The target is a protein from Mycobacteriales that contains a ChsH2 C-terminal OB-fold domain. Its site is a largely hydrophobic face of β-strands, bordered by loops that carry several charged side chains.

Target sequence: MAAVTSTGSVTSAPRTGATGSGPSELTDRPNKRRAGEVAGGLAVAESRPQVVDGLLRGARCSRCAHPSAQPDVPWCPVCFGPVEECGFDPEGVVWAATTVHLPVGRWAAPFGLAYIDVDDGPRVLVHVAHDPLPRGGDRVGFGITDDGDLAQHGVGDGQNGDPR

Starting binder, a 90-residue miniprotein: GEGELEDEIVYYLLKDLFELFIDKYDDEDNEITIRIDKSNYKEIIKELKKYFKAQGFSDDDIDYAVDYFKDLVEKNGDKPYFVKEPHKKN

Computed backbone of the complex, before any changes:
Amino acid sequence: MAAVTSTGSVTSAPRTGATGSGPSELTDRPNKRRAGEVAGGLAVAESRPQVVDGLLRGARCSRCAHPSAQPDVPWCPVCFGPVEECGFDPEGVVWAATTVHLPVGRWAAPFGLAYIDVDDGPRVLVHVAHDPLPRGGDRVGFGITDDGDLAQHGVGDGQNGDPR
Amino acid sequence: GEGELEDEIVYYLLKDLFELFIDKYDDEDNEITIRIDKSNYKEIIKELKKYFKAQGFSDDDIDYAVDYFKDLVEKNGDKPYFVKEPHKKN
Repeated sequence: MAAVTSTGSVTSAPRTGATGSGPSELTDRPNKRRAGEVAGGLAVAESRPQVVDGLLRGARCSRCAHPSAQPDVPWCPVCFGPVEECGFDPEGVVWAATTVHLPVGRWAAPFGLAYIDVDDGPRVLVHVAHDPLPRGGDRVGFGITDDGDLAQHGVGDGQNGDPR
Repeated sequence: GEGELEDEIVYYLLKDLFELFIDKYDDEDNEITIRIDKSNYKEIIKELKKYFKAQGFSDDDIDYAVDYFKDLVEKNGDKPYFVKEPHKKN
């Protein structure tokens, strides 16, 4: 009589309390999930970049030095090596900029949008002035709006009306 | 809350649109108006779906984002949506 104990595979499917199933589930009830659990899982898609206590939160790969603007990436997106959380000064050089003539979300048109190459850091999307729009090579410092968007100092979404 | 999901969707929408238009039009020295209309609408939606799927959004959230984008374009008609300004990029 073979021990039926080898039925573990079937019984491991949605066990009691395993709604999030799996050994190291993300633990809450997120309504979004990355499909990038390729070799052991990539966590939920990165939240928007954040500035906290005057630093852009992020991570840096200890193998290839690739910087990321989210501290919770589980591995380097380039080489899959380990990453360590770090902060970056929220300032850098405009890589590209545009004026958006489409009101999107909380942002009334027109508004400026730019990729900023953060010094020794990641490229991040930042709302910028649009009259005049910064040019490639200009230096831009930024913070975060009350609604969680990165924005050049003095630029707001108009929601709060605060000079920034 | 509900506003947090919309804010994330808007962020990734702007990011994807900006990436798409930089890649297509970044090499010109002149100001360019990059329009979104019925002629390129479906292709942009196809790219949005790919982008959002790669970012880990659920199918329901992707449907929401696509509907959001469709409504946005329909409400704004034939207005220019992105204007590339002449400037140094190096």

All structures and binding changes described here come from a computational model, and none is measured.

The binder's first helix lies across the site, setting Leu14 and Phe18 against a patch centered on the target's Leu113. Its second strand pairs with the target's Thr99 and His101, and its third helix meets the target loop from Leu102 to Gly105. Each variant mutates the running best, initially this design, and is compared with it.

L14W+L72M is expected to hurt binding badly. Tryptophan keeps the leucine's target partners, Val104, Phe111 and Leu113, and also reaches Val100 and Leu102, while Met72 retains the contacts of Leu72. The binder shifts, perhaps to accommodate the bulky indole, but the contacts alone do not explain the loss.

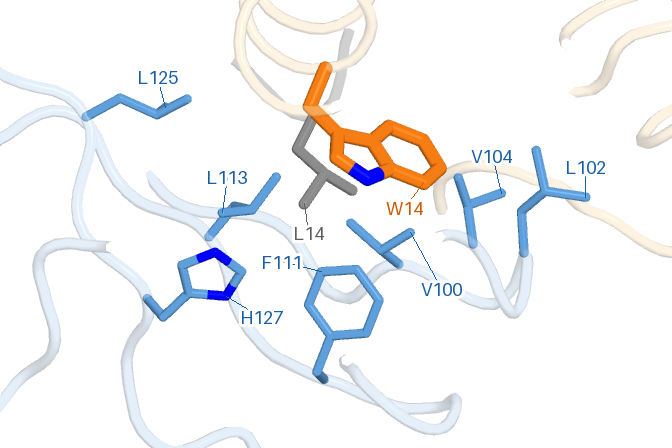
L14W near the target's Val104, Phe111 and Leu113, with the old side chain gray, the new one orange and target residues blue. These views use one predicted model apiece and draw its polar contacts as dashes; the description keeps to bonds found in a majority of the models.

D7E+Y12M is also expected to hurt, though less severely. The longer acid at binder position 7 loses the salt bridge to the target's Arg106 yet stays near the like-charged Asp147, plausibly trading away attraction while keeping repulsion. Position 12 only grazes the target's Ser47 either way.

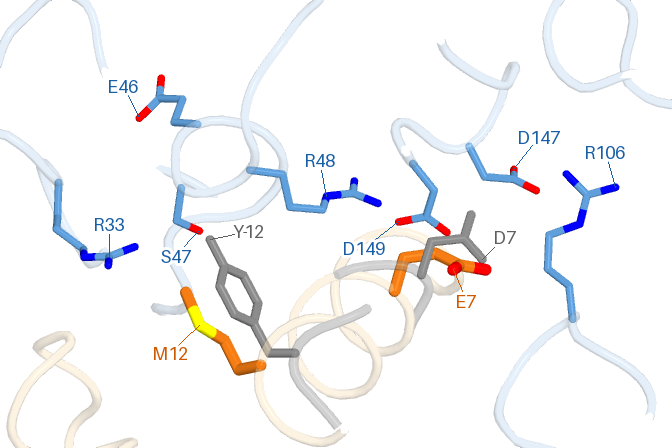
D7E+Y12M with the target's Ser47, Arg106 and Asp147.

With S58L+K84S, predicted binding hardly changes. Leu58 brushes the target's Ser9, and Ser84, replacing a lysine with little contact, forms hydrogen bonds to Ala97 and Thr98 on the target strand. These bring no evident gain, and the starting design stays.

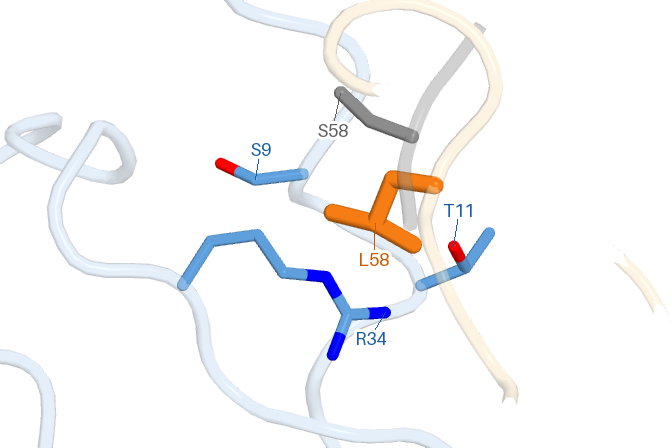
S58L near the target's Ser9 and Thr11, with the old binder overlaid on the new pose.

Y11F+E19K+L72I is expected to hurt greatly. The binder can no longer be placed with confidence, so its new contacts are unknown. One possible cause is replacing Glu19, which hydrogen-bonds to the target's Tyr115, with a lysine that cannot accept such a bond.

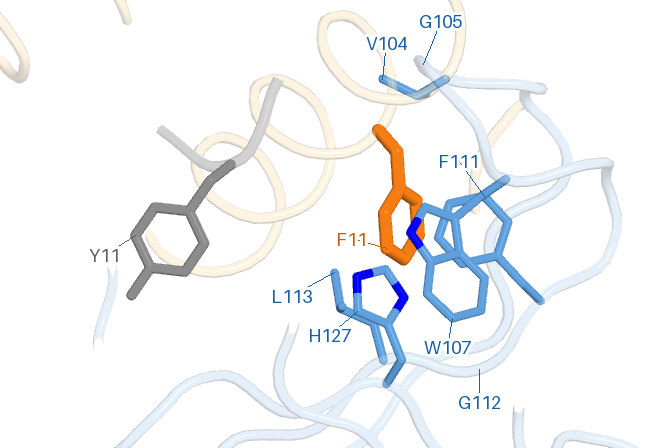
Y11F overlaid on the earlier pose, with the target's Phe111, Leu113 and His127.

A large loss is expected from D7W+Y11A, which also lacks a reliable pose. Tryptophan cannot form the salt bridge to the target's Arg106, and alanine removes the ring resting on the target's Arg48, Pro49 and Leu125. Either could be responsible.

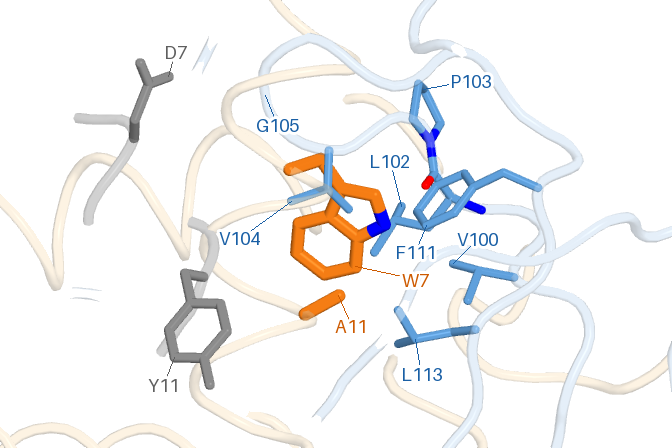
D7W+Y11A overlaid on the earlier pose, with the target's Val104, Gly105 and Phe111.

Y11A+G56V is likewise expected to do serious harm, and its placement is uncertain. The binder's Gly56 only skims the target's Arg33 and Arg34, although valine could strain its loop. The recurrence of Y11A suggests that position 11 needs a large side chain.

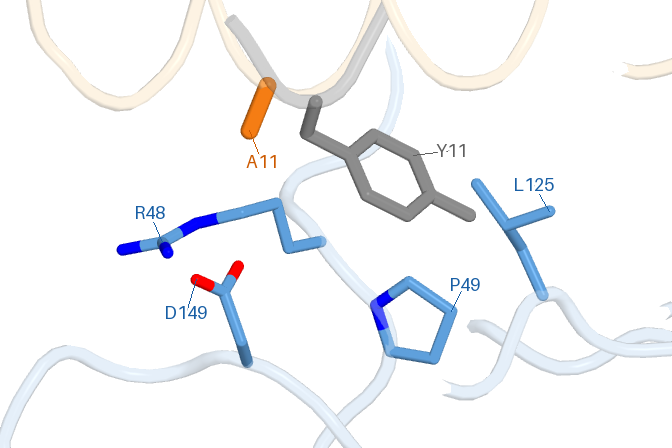
Y11A overlaid on the earlier pose, with the target's Arg48, Pro49 and Leu125.

For Y12E+Y81L, the expected harm is again large, with no dependable pose. The binder's Tyr81 lies against the target's Leu102 and pairs its backbone with His101. Leucine could keep that pairing but may support the strand less well, while Glu12 introduces charge at the rim.

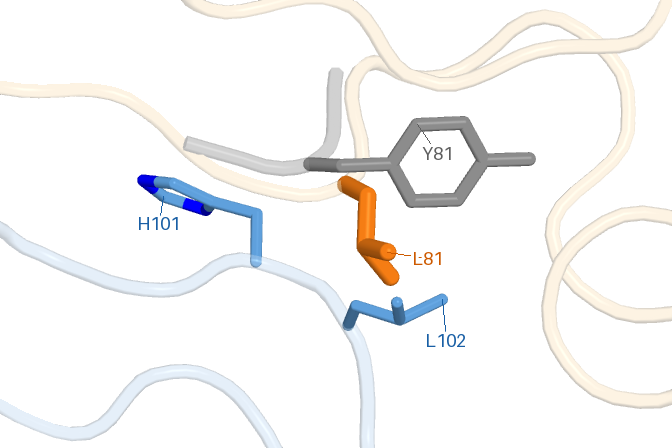
Y81L overlaid on the earlier pose, with the target's His101 and Leu102.

Y11F+Q55S+Y68E is expected to hurt. Phe11 preserves the tyrosine's contacts, and Ser55 makes only glancing ones. Glu68, however, loses the hydrogen bond from Tyr68 to the backbone of the target's Gly105, making it the likeliest cause.

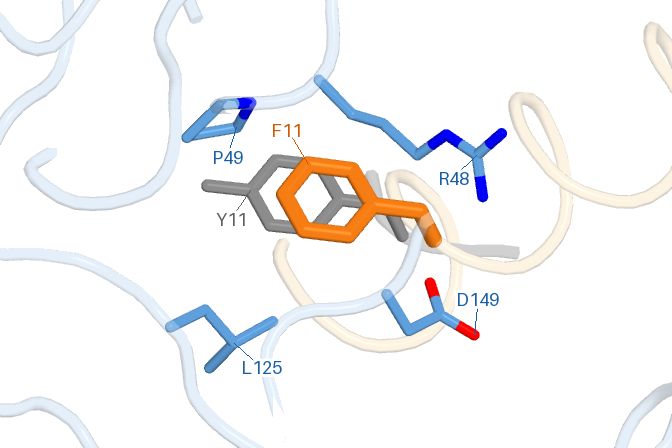
Y11F with the target's Arg48, Pro49 and Leu125, the old binder overlaid on the new pose.

Y68E+N90Q is expected to weaken binding too. Position 90 has no steady target contact before or after, which points again to position 68. The bond to the target's Gly105 disappears, as does the contact of binder Val10 with that glycine, so the tyrosine probably helps secure this loop.

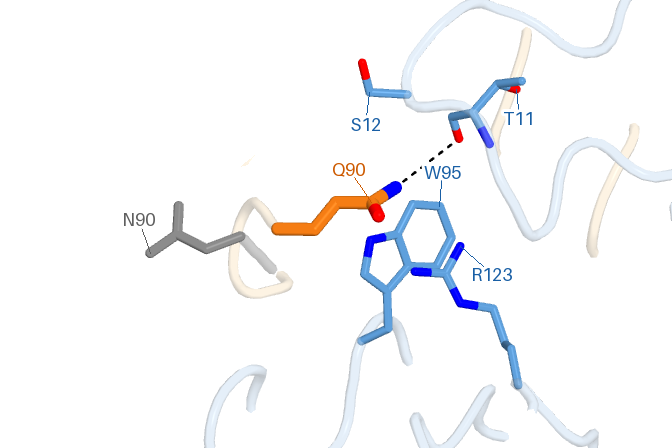
N90Q near the target's Ser12 and Trp95, with the old binder overlaid on the new pose.

V10L+Y11F is expected to help and becomes the running best. Phe11 still covers the target's Arg48, Pro49 and Leu125, so the hydroxyl appears dispensable. Leu10 touches the target's Val104 and Gly105 more lightly than valine does, and the binder shifts, bringing its Phe57 against the target's Arg29. The benefit may come from this repositioning and cannot be assigned to either mutation.

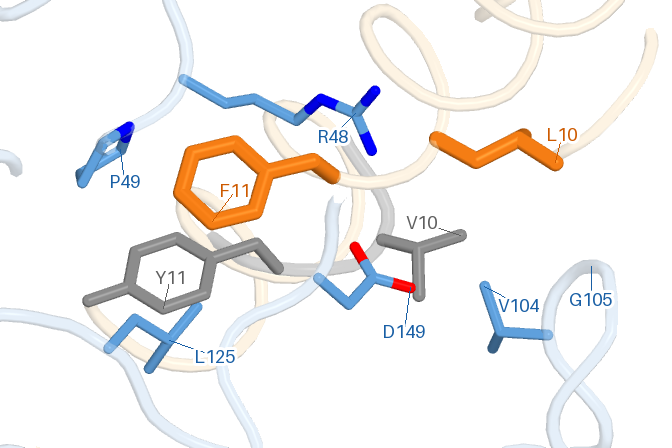
V10L+Y11F with the target's Arg48, Pro49, Val104 and Leu125.

F82M+K84I is expected to hurt sharply, leaving the pose unresolved. Both mutations fall in the pairing strand, where Phe82 leans on the target's Val100 and Lys84 lies just within reach of Ala97 and Thr98. These contacts do not reveal the cause.

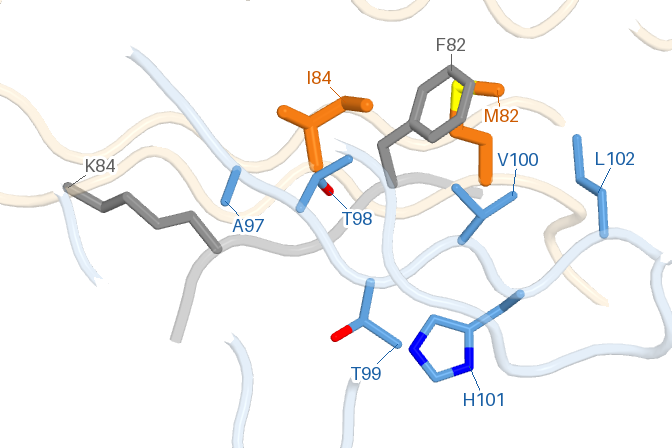
F82M+K84I overlaid on the earlier pose, with the target's Ala97, Thr98 and Val100.

Y12M+Q55A carries a large expected penalty and gives no trustworthy placement. In the running best, Tyr12 now hydrogen-bonds to the target's Ser47 and rests against Arg29, while Gln55 bonds to the target backbone at Asp28 and Arg29. Removing both polar side chains may release this edge of the interface.

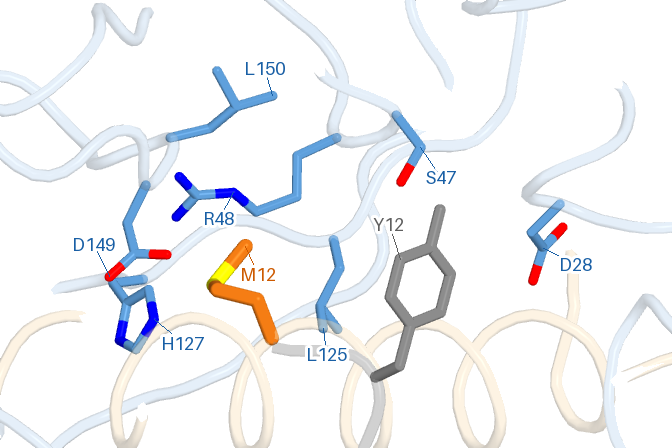
Y12M overlaid on the earlier pose, with the target's Asp28, Ser47 and Arg48.

P80A+F82M+E85Q is expected to help, and all three mutations are carried forward. Ala80 remains peripheral, while Met82 spans the target's Thr98 and Val100, so methionine is acceptable in this setting. Unlike the glutamate, which has no steady contact in the preceding design, Gln85 meets the target's Leu133 and pairs its backbone with Ala97. The binder's Glu8 also gains a salt bridge to the target's Arg33. Longer strand pairing is a plausible reason for the gain, though no mutation is isolated.

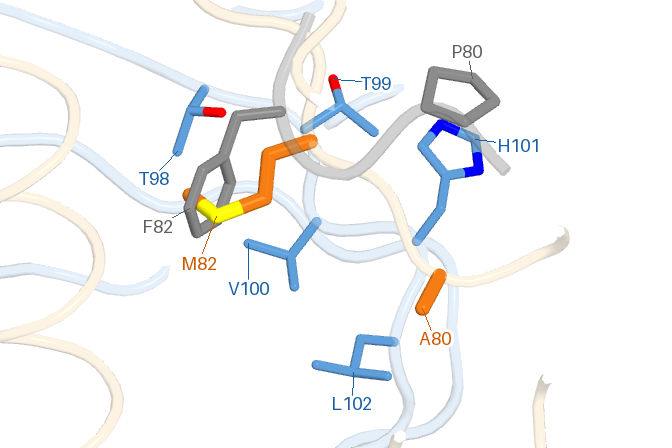
P80A+F82M with the target's Thr98, Val100 and His101.

E19D+Q55A+V83E is expected to make little difference and is not kept. Asp19 still hydrogen-bonds to the target's Tyr115, and Glu83 preserves the strand pairing while adding a bond to the target's His101. The lost salt bridge from binder Glu8 to Arg33 may offset this. Ala55 is tolerated here, casting more suspicion on Y12M in their earlier combination.

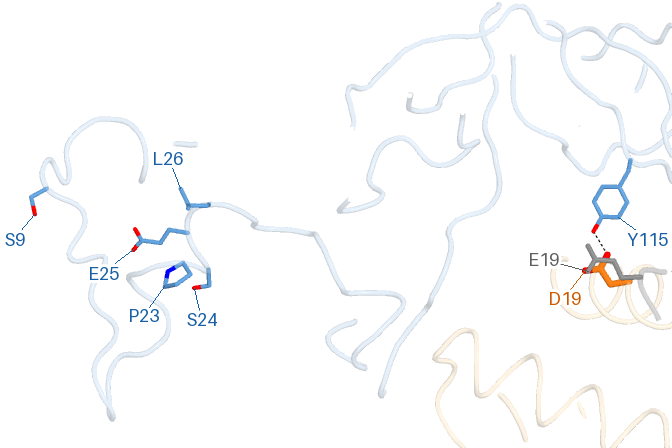
E19D with the target's Pro23 and Tyr115.

D7Y+F11M+F18L is expected to hurt heavily, and no pose is convincing. It removes the salt bridge to the target's Arg106 along with two aromatic rings. Phe18 sits amid the target's Ala96, Thr98, Leu113, Tyr115 and Leu125, a broad surface that leucine probably covers less fully.

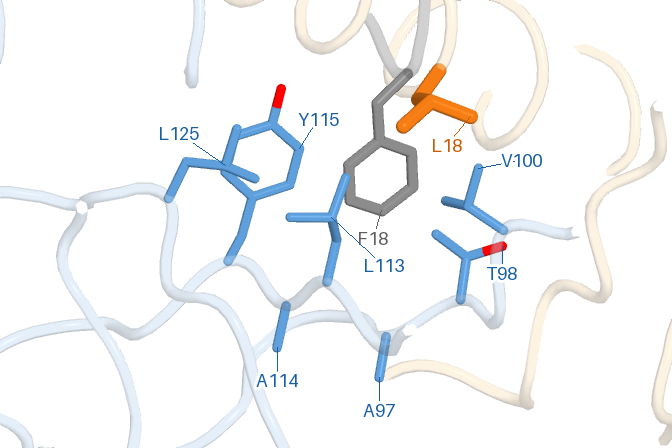
F18L with the target's Thr98, Leu113, Tyr115 and Leu125.

From F69Y+A80G, a steep loss is expected. Both positions give up faint contacts with the target's Leu102, and the shifted binder loses others, including that of its Ile22 with the target's Tyr115. The direct losses seem too small to explain this; an added hydroxyl or a more flexible backbone may unsettle the binder's fold.

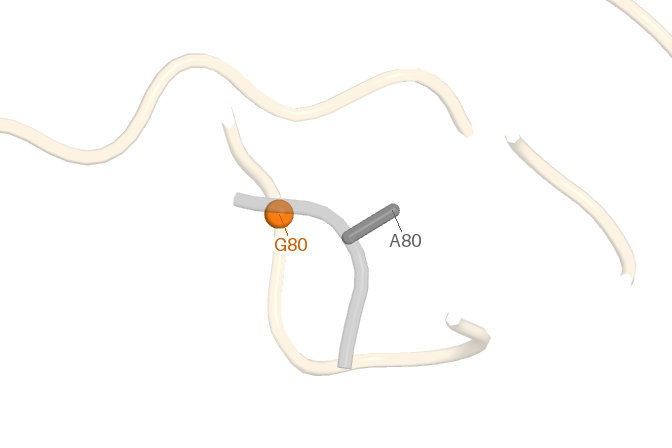
A80G with the old binder overlaid on the new pose and no target residue close enough to draw.

The best design overall carries V10L+Y11F+P80A+F82M+E85Q. It is expected to bind far better than the start, and its interface is predicted with confidence.

Final sequence: GEGELEDEILFYLLKDLFELFIDKYDDEDNEITIRIDKSNYKEIIKELKKYFKAQGFSDDDIDYAVDYFKDLVEKNGDKAYMVKQPHKKN

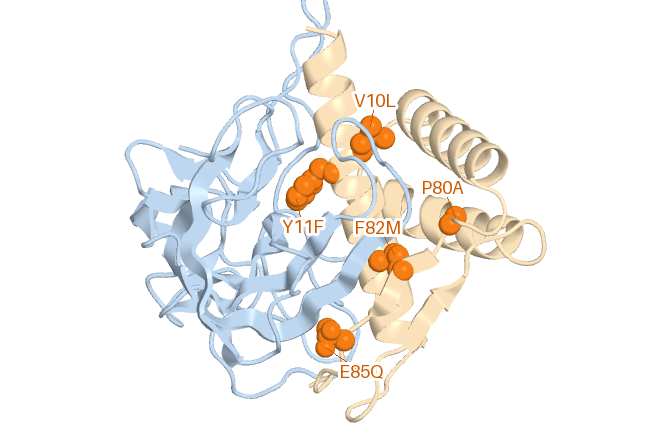
The final complex, with the target pale blue, the binder pale orange and the mutated side chains as orange spheres.

For this target, the predictions favor a helix with a hydrophobic face: leucine at binder positions 10 and 14 beside the target's Val104, a ring at 11 over Pro49, and phenylalanine at 18 between Leu113 and Tyr115. Alongside it, they favor a strand at binder positions 81 to 85 paired with the target's Ala97 to His101, with Met82 over Val100 and neutral Gln85 near Leu133. At the rim, the preferred binder residues are Asp7 for the target's Arg106, Glu8 for Arg29 and Arg33, Tyr12 for Ser47, an acid at 19 for Tyr115, and Tyr68 for the Gly105 backbone. Although every mutation is seen only in combination, the predictions argue against shrinking binder positions 11 or 18, enlarging 14 to tryptophan, and replacing Asp7, Tyr12 or Tyr68.